A phenylalanine on a β-strand lies at the middle of this site on a DUF402 domain-containing protein from Actinomycetes. Around it are the strand's open edge, a loop carrying a lysine, and an acidic patch. All structures and binding outcomes here were computed, and none came from experiment.

Target sequence: MESGAAIRVEMTKWGDRPHWEYDGVYLGSDEHGEWLGFPVGTHYRRPGLDFVATFDGVTLVPAGGAAHLAAFNDERAKAAVYVDMTTPAAWEGHVLRSVDLDLDVVKLQDGTVYLDDEDEFAEHRVAYGYPDDVVAMAEASAASVLAAVTQGAAPYDGSAERWLGELALRRR

Starting minibinder, 67 residues: MKKKITVEELREILREAFGENINLDIPPELLEEKLPDGTPKAVQKILKFFWLLGMIPDEILDEYFER

Here is the predicted structure of the unmutated complex.
């Protein structure tokens, strides 16, 4: 996929339940995976809620089919890093699809790191009927990501700064 | 002392923060689950979500939740 190509993200909850949908731009790839850009003005939409972002963000689609999508936001957001535990994302043409599995790892601009939405995960694994292997995958990915973000291991070591810079240049 | 938040208060907070760049229409069934103080759980999660995005001031969040 070429740099600057238009893309769409289509997230669902388990069982083809609609979740977030939004449009962005393909920035490029590196050893960590593929990087997508979502500038100020991006229209995020889900059932019952839609809004227009006031911050720039880039999302890493990890290489190797990892069970998460990692968002890195500029200083206008409180969350510097926001990592969703998901099924491995897949492209269909220029549409990226993944299933959100509730658990999130958050790093605030002040460096605070925490795991979020454990209550939602506990509820949904029963209500939506997550298979045991999906539960195990989400929990393993959450633990791995939490450790990596806490330690500042790659790609949470500043690797996103290049891509946020590239997104900002495209807005000139 | 933290204030309790209603759906209408959330809508007002978001309208002040976003103007016309937001639409909130929470399905009534999602408002049935409550926190111990009676606040709909969905309302709390939405307010925290927008605070994480930098779109709700700390002062407003602090009226309703401990960070």
């Amino acid at each position: 996929m070429e740099s600057g190509a238009a893309i769409r993200v289509e997230m669902t909850k388990w069982g083809d339940r609609p979740h977030w949908e939004y449009d962005g731009v393909y920035l490029g790839s590196d050893e960590h995976g593929e990087w997508l850009g979502f500038p100020v003005g991006t229209h995020y939409r889900r059932p019952g809620l839609d809004f227009v972002a006031t911050f720039d963000g880039v999302t890493l689609v990890p290489a190797g089919g990892a069970a998460h999508l990692a968002a890195f936001n500029d200083e206008r957001a409180k969350a510097a890093v926001y990592v969703d535990m998901t099924t491995p994302a897949a492209w269909e043409g220029h549409v990226l699809r993944s299933v959100d599995l509730d658990l999130d790892v958050v790093k605030l601009q002040d460096g605070t790191v925490y795991l979020d939405d454990e209550d939602e995960f506990a509820e949904h694994r029963v209500a939506y009927g997550y298979p045991d292997d999906v539960v195990a995958m989400a929990e393993a990915s959450a633990a791995s990501v939490l450790a990596a973000v806490t330690q500042g291991a790659a790609p949470y070591d500043g690797s996103a700064e290049r891509w946020l810079g590239e997104l900002a240049l495209r807005r000139r | 002392m933290k204030k309790k938040i209603t759906v209408e208060e959330l809508r007002e907070i978001l309208r002040e923060a976003f103007g016309e760049n937001i639409n909130l229409d929470i399905p009534p069934e999602l408002l049935e689950e409550k926190l111990p103080d009676g606040t709909p759980k969905a309302v709390q999660k939405i307010l925290k979500f927008f605070w994480l995005l930098g779109m709700i001031p700390d002062e407003i969040l602090d009226e309703y939740f401990e960070r």

That phenylalanine, the target's Phe51, was surrounded by the binder's Phe18, Ile22, Phe49, Phe50, Leu53 and Met55. A short binder strand paired with target residues 48–52, and lysines on the binder's third helix faced the acidic patch. Each round made swaps in the baseline, the best binder up to that point.

## Round 1: The strand and position 66

The swaps were N21A, N23R, L24Y and E66P. Asn21 and Asn23 made backbone hydrogen bonds to the target's Val52 and Asp50, respectively. Leu24 grazed the target, and Glu66 had no lasting contact.

The variant ranked worse and was dropped. Arg23 gained a salt bridge to target Asp50 and Tyr24 leaned on target Leu49, but Ala21 lost its backbone bond. Frayed strand pairing may have outweighed the gains.

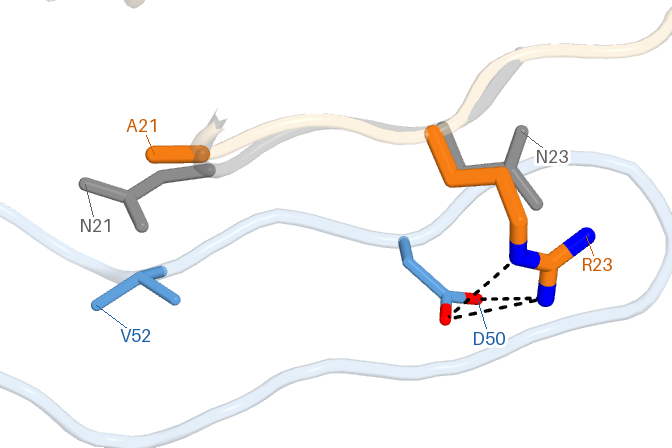
N23R and N21A near target Asp50 and Val52, with old side chains in gray, new ones in orange and target residues in blue. Dashes in these pictures mark polar contacts in a single prediction; a bond that most other predictions lack is treated as absent in the text.

## Round 2: Positions 51 and 54

W51Y and G54H came together. Trp51 rested against the target's Lys78, while Gly54 brushed the same loop.

The pair was predicted to destabilize the complex and was discarded. No reliable binding pose emerged, so the new contacts could not be read. A smaller ring at 51 or crowding at 54 could have been responsible.

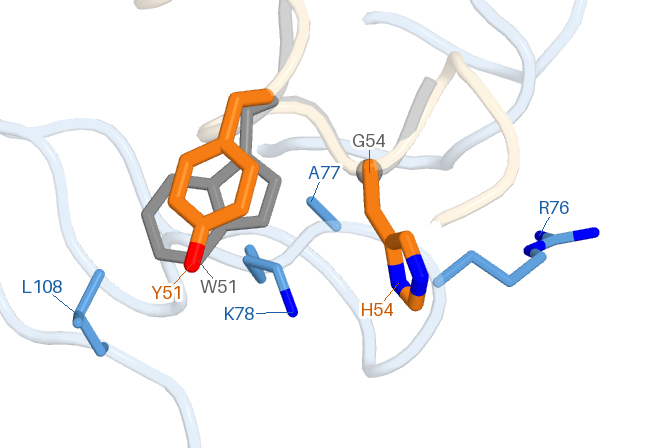
G54H and W51Y with target Arg76, Ala77, Lys78 and Leu108.

## Round 3: Position 61

L61F replaced a leucine in the fourth helix that had no regular contact with the target.

The swap was predicted to be tolerated, without gain, and the baseline stayed. Phe61 did not engage the target either.

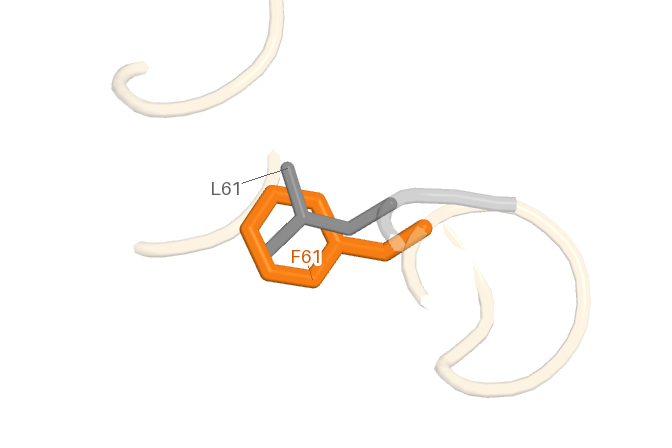
L61F, with no target residue close enough to draw.

## Round 4: Positions 45 and 53

K45L and L53F changed the third helix. Lys45 formed salt bridges with the target's Asp117 and Asp119, and Leu53 nestled against its Phe51 and Phe55.

Predicted to bind worse, this variant was set aside. Leu45 could not pair with the acids, and binder Lys41 also let go of target Asp119, although binder Lys48 picked up Asp117. Phe53 traded target Phe51 for Tyr82. Lost charge pairing and altered packing were both plausible causes.

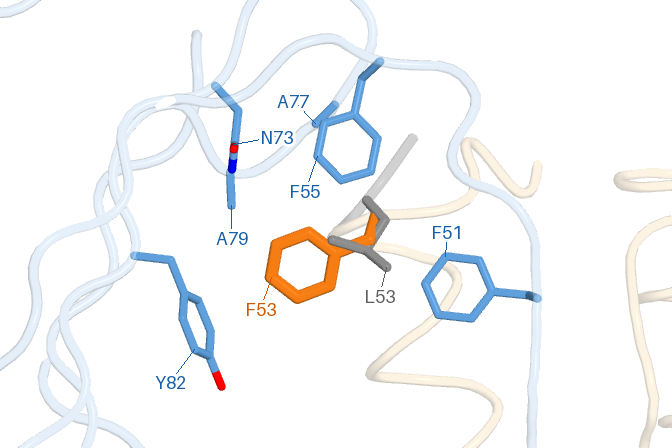
L53F among target Phe51, Phe55, Ala79 and Tyr82.

## Round 5: Position 23

N23S shortened a strand residue whose backbone and side chain both hydrogen-bonded to the target's Asp50.

The ranking hardly moved, and Asn23 was retained. Ser23 kept only the backbone bond, suggesting that the side-chain bond added little.

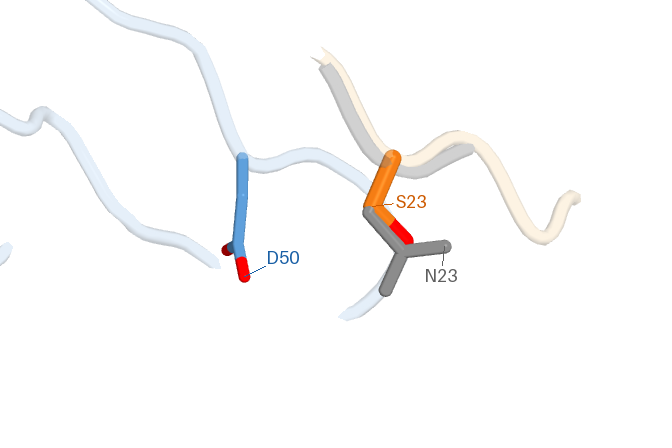
N23S beside target Asp50.

## Round 6: Positions 5 and 56

I5L and I56V altered loop isoleucines, neither in sustained contact with the target.

Together they were computed to be favorable and entered the baseline. The new residues stayed off the interface, and binder Lys48 lost its salt bridge to target Asp116. The contacts did not explain the gain.

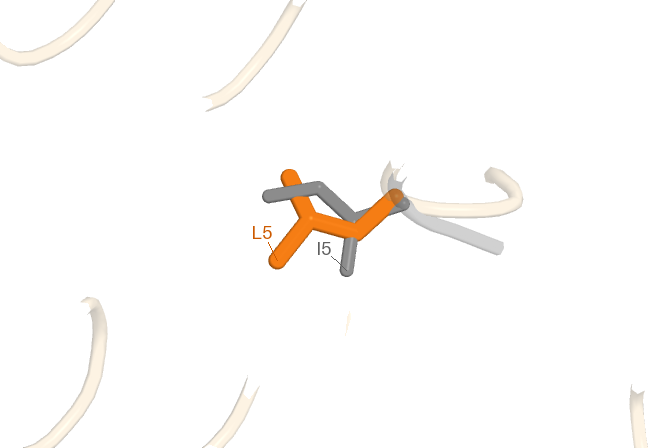
L5 in place of isoleucine (I5L), with no target residue near enough to show.

## Round 7: Position 17

A17K put a charge on the first helix, where Ala17 had no persistent target contact.

This swap ranked better and was carried forward. Lys17 formed no interface contact, but binder Met55 settled against target Phe51 as binder Phe18 left it. Any benefit was probably indirect.

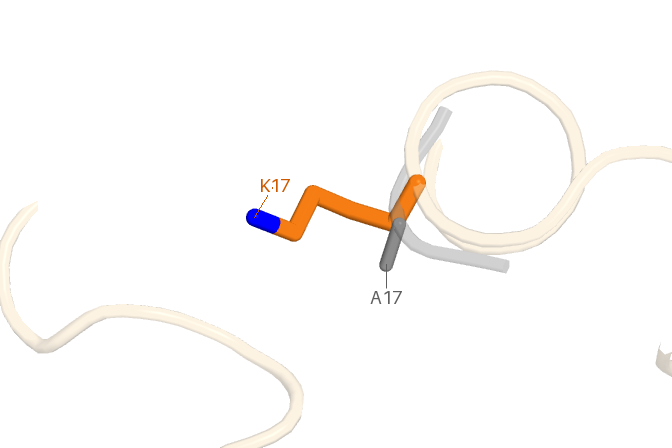
A17K, with no target residue in drawing range.

## Round 8: Positions 18 and 44

F18Q and Q44R were next. Phe18 no longer held onto the target, and Gln44 did not either.

The pair was predicted to be advantageous and was kept. Gln18 just reached target Thr54, while Arg44 found no partner. Removing an idle hydrophobic ring or adding positive charge toward an acidic site might have helped, but neither was tested alone.

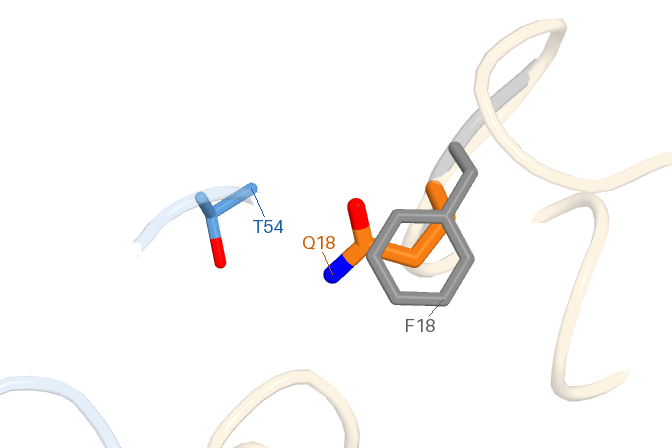
F18Q near target Thr54.

## Round 9: Position 33

E33I removed a loop glutamate that sat close to a like charge, the target's Glu123.

The computed effect was neutral, so the baseline stood. Ile33 made no contact, and binder Lys45 lost a salt bridge it had acquired with target Glu120. The repulsion may have been minor, or its relief offset.

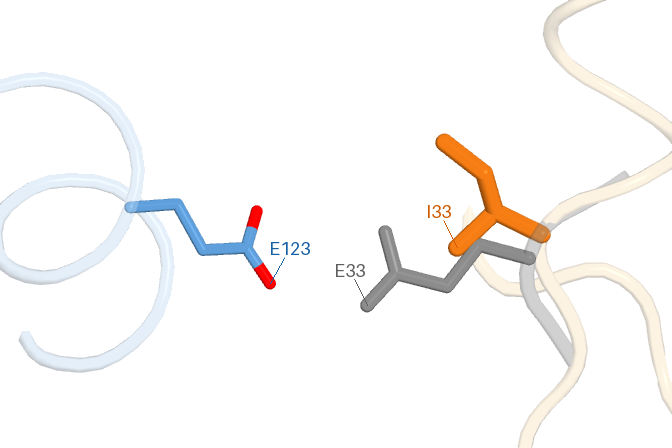
E33I with target Glu123.

## Round 10: Positions 7, 61, 65 and 66

V7D, L61F, F65V and E66D all replaced residues without stable target contacts.

The set was predicted to bind better and became the baseline. None of the new residues engaged the target. Binder Lys48 came to lie against target Tyr114, while binder Lys45 lost target Glu120. L61F alone had been neutral, so the other swaps or the combination presumably mattered, for reasons the contacts left unclear.

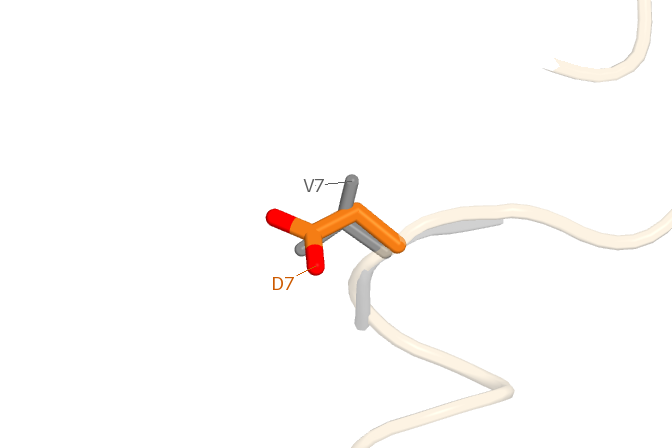
V7D, with no target residue nearby to draw.

## Round 11: Positions 22, 25, 45 and 53

This round combined I22L, D25P, K45Y and L53A. Ile22 touched the target's Phe51, and the Asp25 backbone bonded to its Gly48. Lys45 still paired with target Asp117 and Asp119, and Leu53 with target Phe51 and Phe55.

The variant ranked far worse and was abandoned. Leu22 and Tyr45 lost their partners, and Ala53 only skimmed its neighbors. Pro25, which lacks an amide hydrogen, touched Gly48 without bonding, and binder Asn21 released target Val52. Strand pairing, salt bridges and packing all suffered, so no single swap could be blamed.

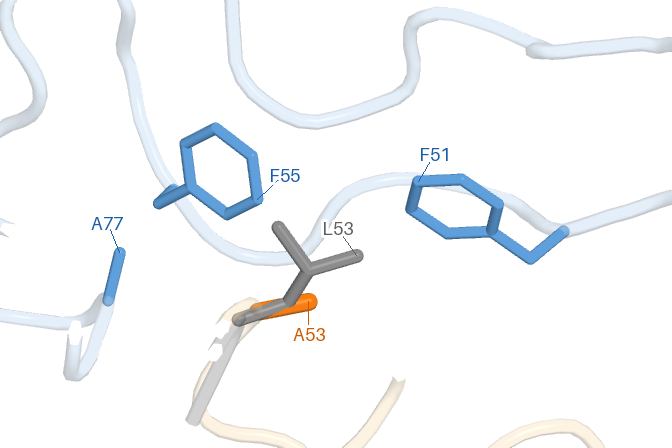
L53A with target Phe51, Phe55 and Ala77.

## Round 12: Positions 24 and 55

L24F and M55L exchanged hydrophobic side chains. Leu24 lay against the target's Leu49, and Met55 against its Phe51.

The change was computed to be unfavorable and was not kept. Phe24 preserved its contact, but Leu55 met target Thr54 instead of Phe51. The branched leucine may have lacked methionine's reach, though the larger ring at 24 could also have contributed.

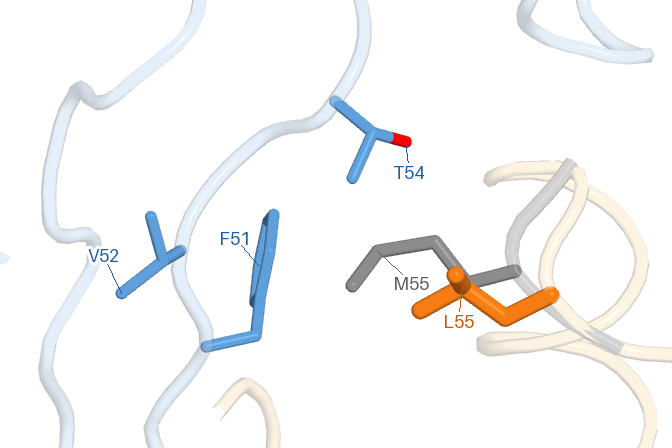
M55L near target Phe51, Val52 and Thr54.

## Round 13: Position 48

K48R replaced a lysine that lay along the target's Tyr114 and again formed a salt bridge with its Asp116.

Predicted binding was essentially unchanged, and lysine stayed. Arg48 kept the Tyr114 contact and added a hydrogen bond to it, but gave up Asp116, apparently an even trade.

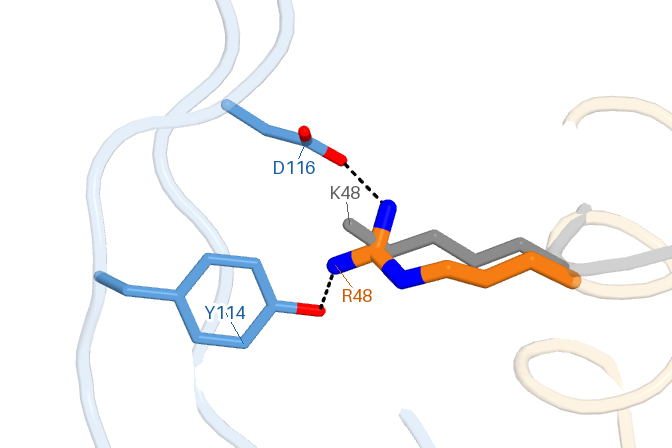
K48R with target Tyr114 and Asp116.

## Round 14: Positions 52 and 53

L52T and L53E made neighboring leucines polar. Leu52 made backbone hydrogen bonds with the target's Lys78 and Ala79 and rested on Ala79. Leu53 contacted target Phe51 and Phe55.

The pair was predicted to be damaging and was discarded. Thr52 kept the backbone bonds but lost the packing. Glu53 still touched both rings, which likely placed a charge in greasy surroundings.

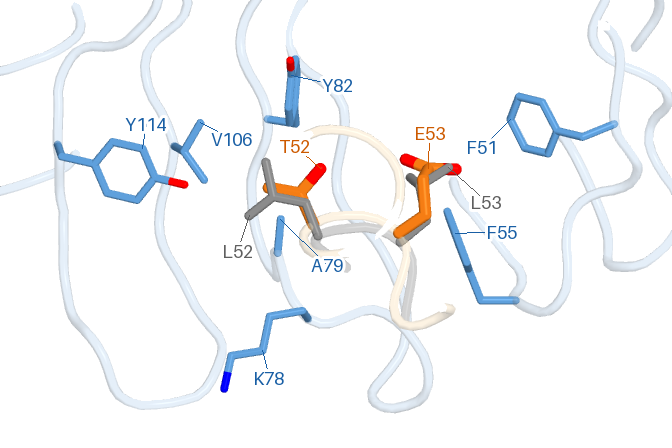
L52T and L53E among target Phe51, Phe55, Lys78, Ala79 and Tyr82.

## Round 15: Position 53

L53E was tried alone, replacing the leucine that sat against the target's Phe51 and Phe55.

It ranked worse, leaving the baseline in place. Glu53 kept only Phe55, and binder Asn21 lost its backbone bond to target Val52. This swap thus sufficed for a predicted loss, probably because a carboxylate is costly to shield from water.

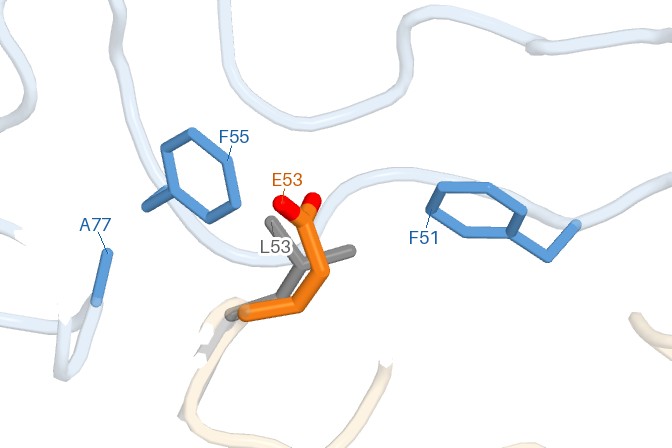
L53E with target Phe51, Phe55 and Ala77.

## Round 16: Positions 24 and 53

L24K and L53M replaced the leucines touching target Leu49 and the two target phenylalanines, respectively.

They were predicted to destabilize the complex greatly and were dropped. Met53 kept both rings and added target Tyr82, whereas Lys24 left Leu49. Binder Asn21 and Asn23 both lost their backbone bonds to the target. Leu24 may have anchored the strand, although Met53 could also have displaced it.

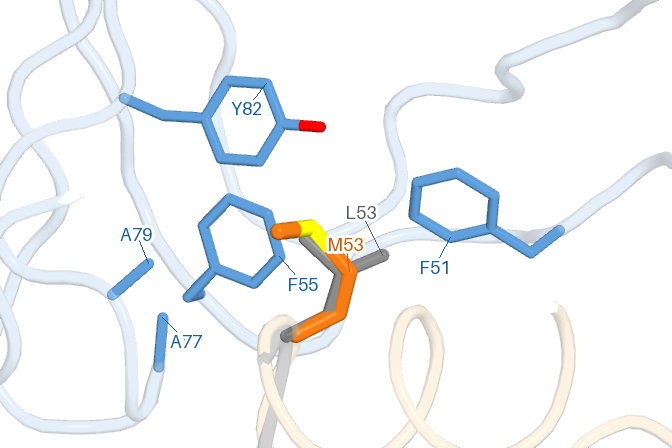
L53M among target Phe51, Phe55, Ala77, Ala79 and Tyr82.

## Round 17: Position 33

E33P put proline in place of the glutamate near the target's Glu123.

It ranked level with the baseline and was not adopted. Pro33 had no target partner, and binder Lys48 slipped off target Tyr114. As with isoleucine, removing the like charge brought no predicted gain.

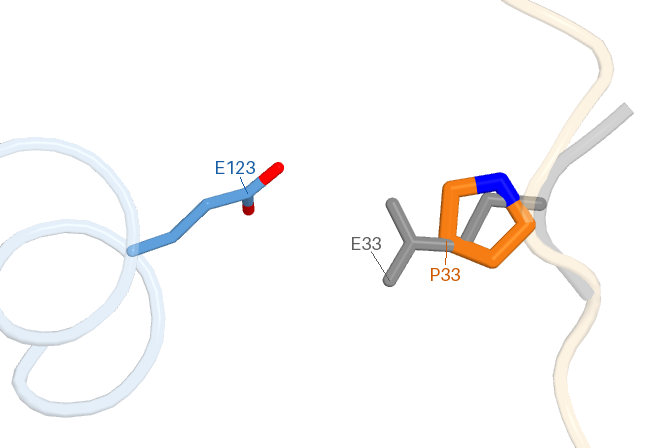
E33P with target Glu123.

## Round 18: Positions 33 and 53

E33N and L53N introduced asparagines. Glu33 was still near the target's Glu123, and Leu53 against its Phe51 and Phe55.

The variant was predicted to bind worse and was not kept. Asn33 made no contact, while Asn53 touched both rings. Since other swaps at 33 had been neutral, a polar amide against those rings was the likelier cause.

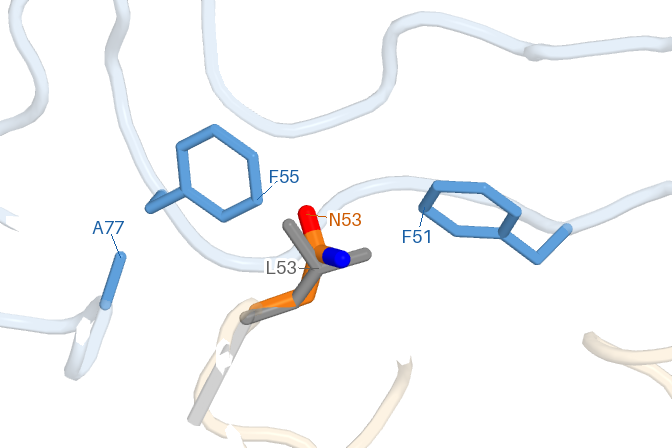
L53N with target Phe51, Phe55 and Ala77.

## What the target wants

The best design came from round 10 and ranked far better than the start, with a confidently predicted interface. It carried I5L, V7D, A17K, F18Q, Q44R, I56V, L61F, F65V and E66D.

Final sequence: MKKKLTDEELREILREKQGENINLDIPPELLEEKLPDGTPKAVRKILKFFWLLGMVPDEIFDEYVDR

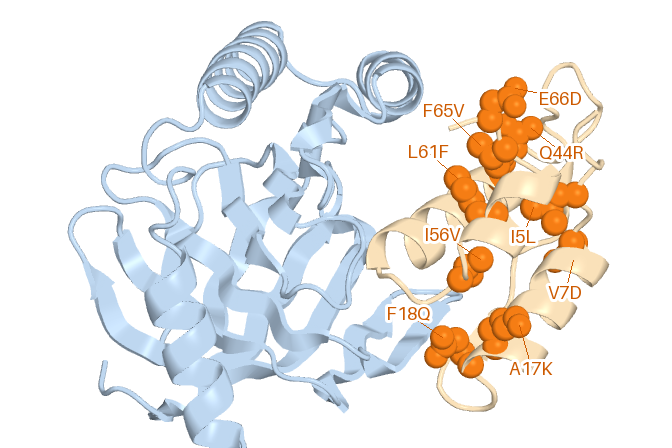
The final complex, with the target in pale blue, the binder in pale orange and side chains that differ from the start as orange spheres.

The predicted gains all came from positions that were not engaging the target when swapped. At the interface, the predictions favored keeping binder Ile22, Phe49, Phe50, Leu53 and Met55 as a hydrophobic cover over target Phe51. Every variant lacking Leu53 ranked worse, even with another hydrophobic residue there, though only glutamate was tested alone.

They also favored intact backbone pairing from binder positions 21, 23 and 25, with leucine at 24 against target Leu49. Binder Trp51, Leu52 and Asp58 held the target's Lys78 loop, and binder Lys41, Lys45 and Lys48 supplied positive charge to the acidic patch. Serine at 23, arginine at 48, and isoleucine or proline at 33 were predicted to be tolerated.

The clearest thing to avoid was negative charge at binder position 53. Combined swaps also cautioned against proline at 25, lysine at 24, uncharged residues at 45, and changing Trp51 and Gly54 together.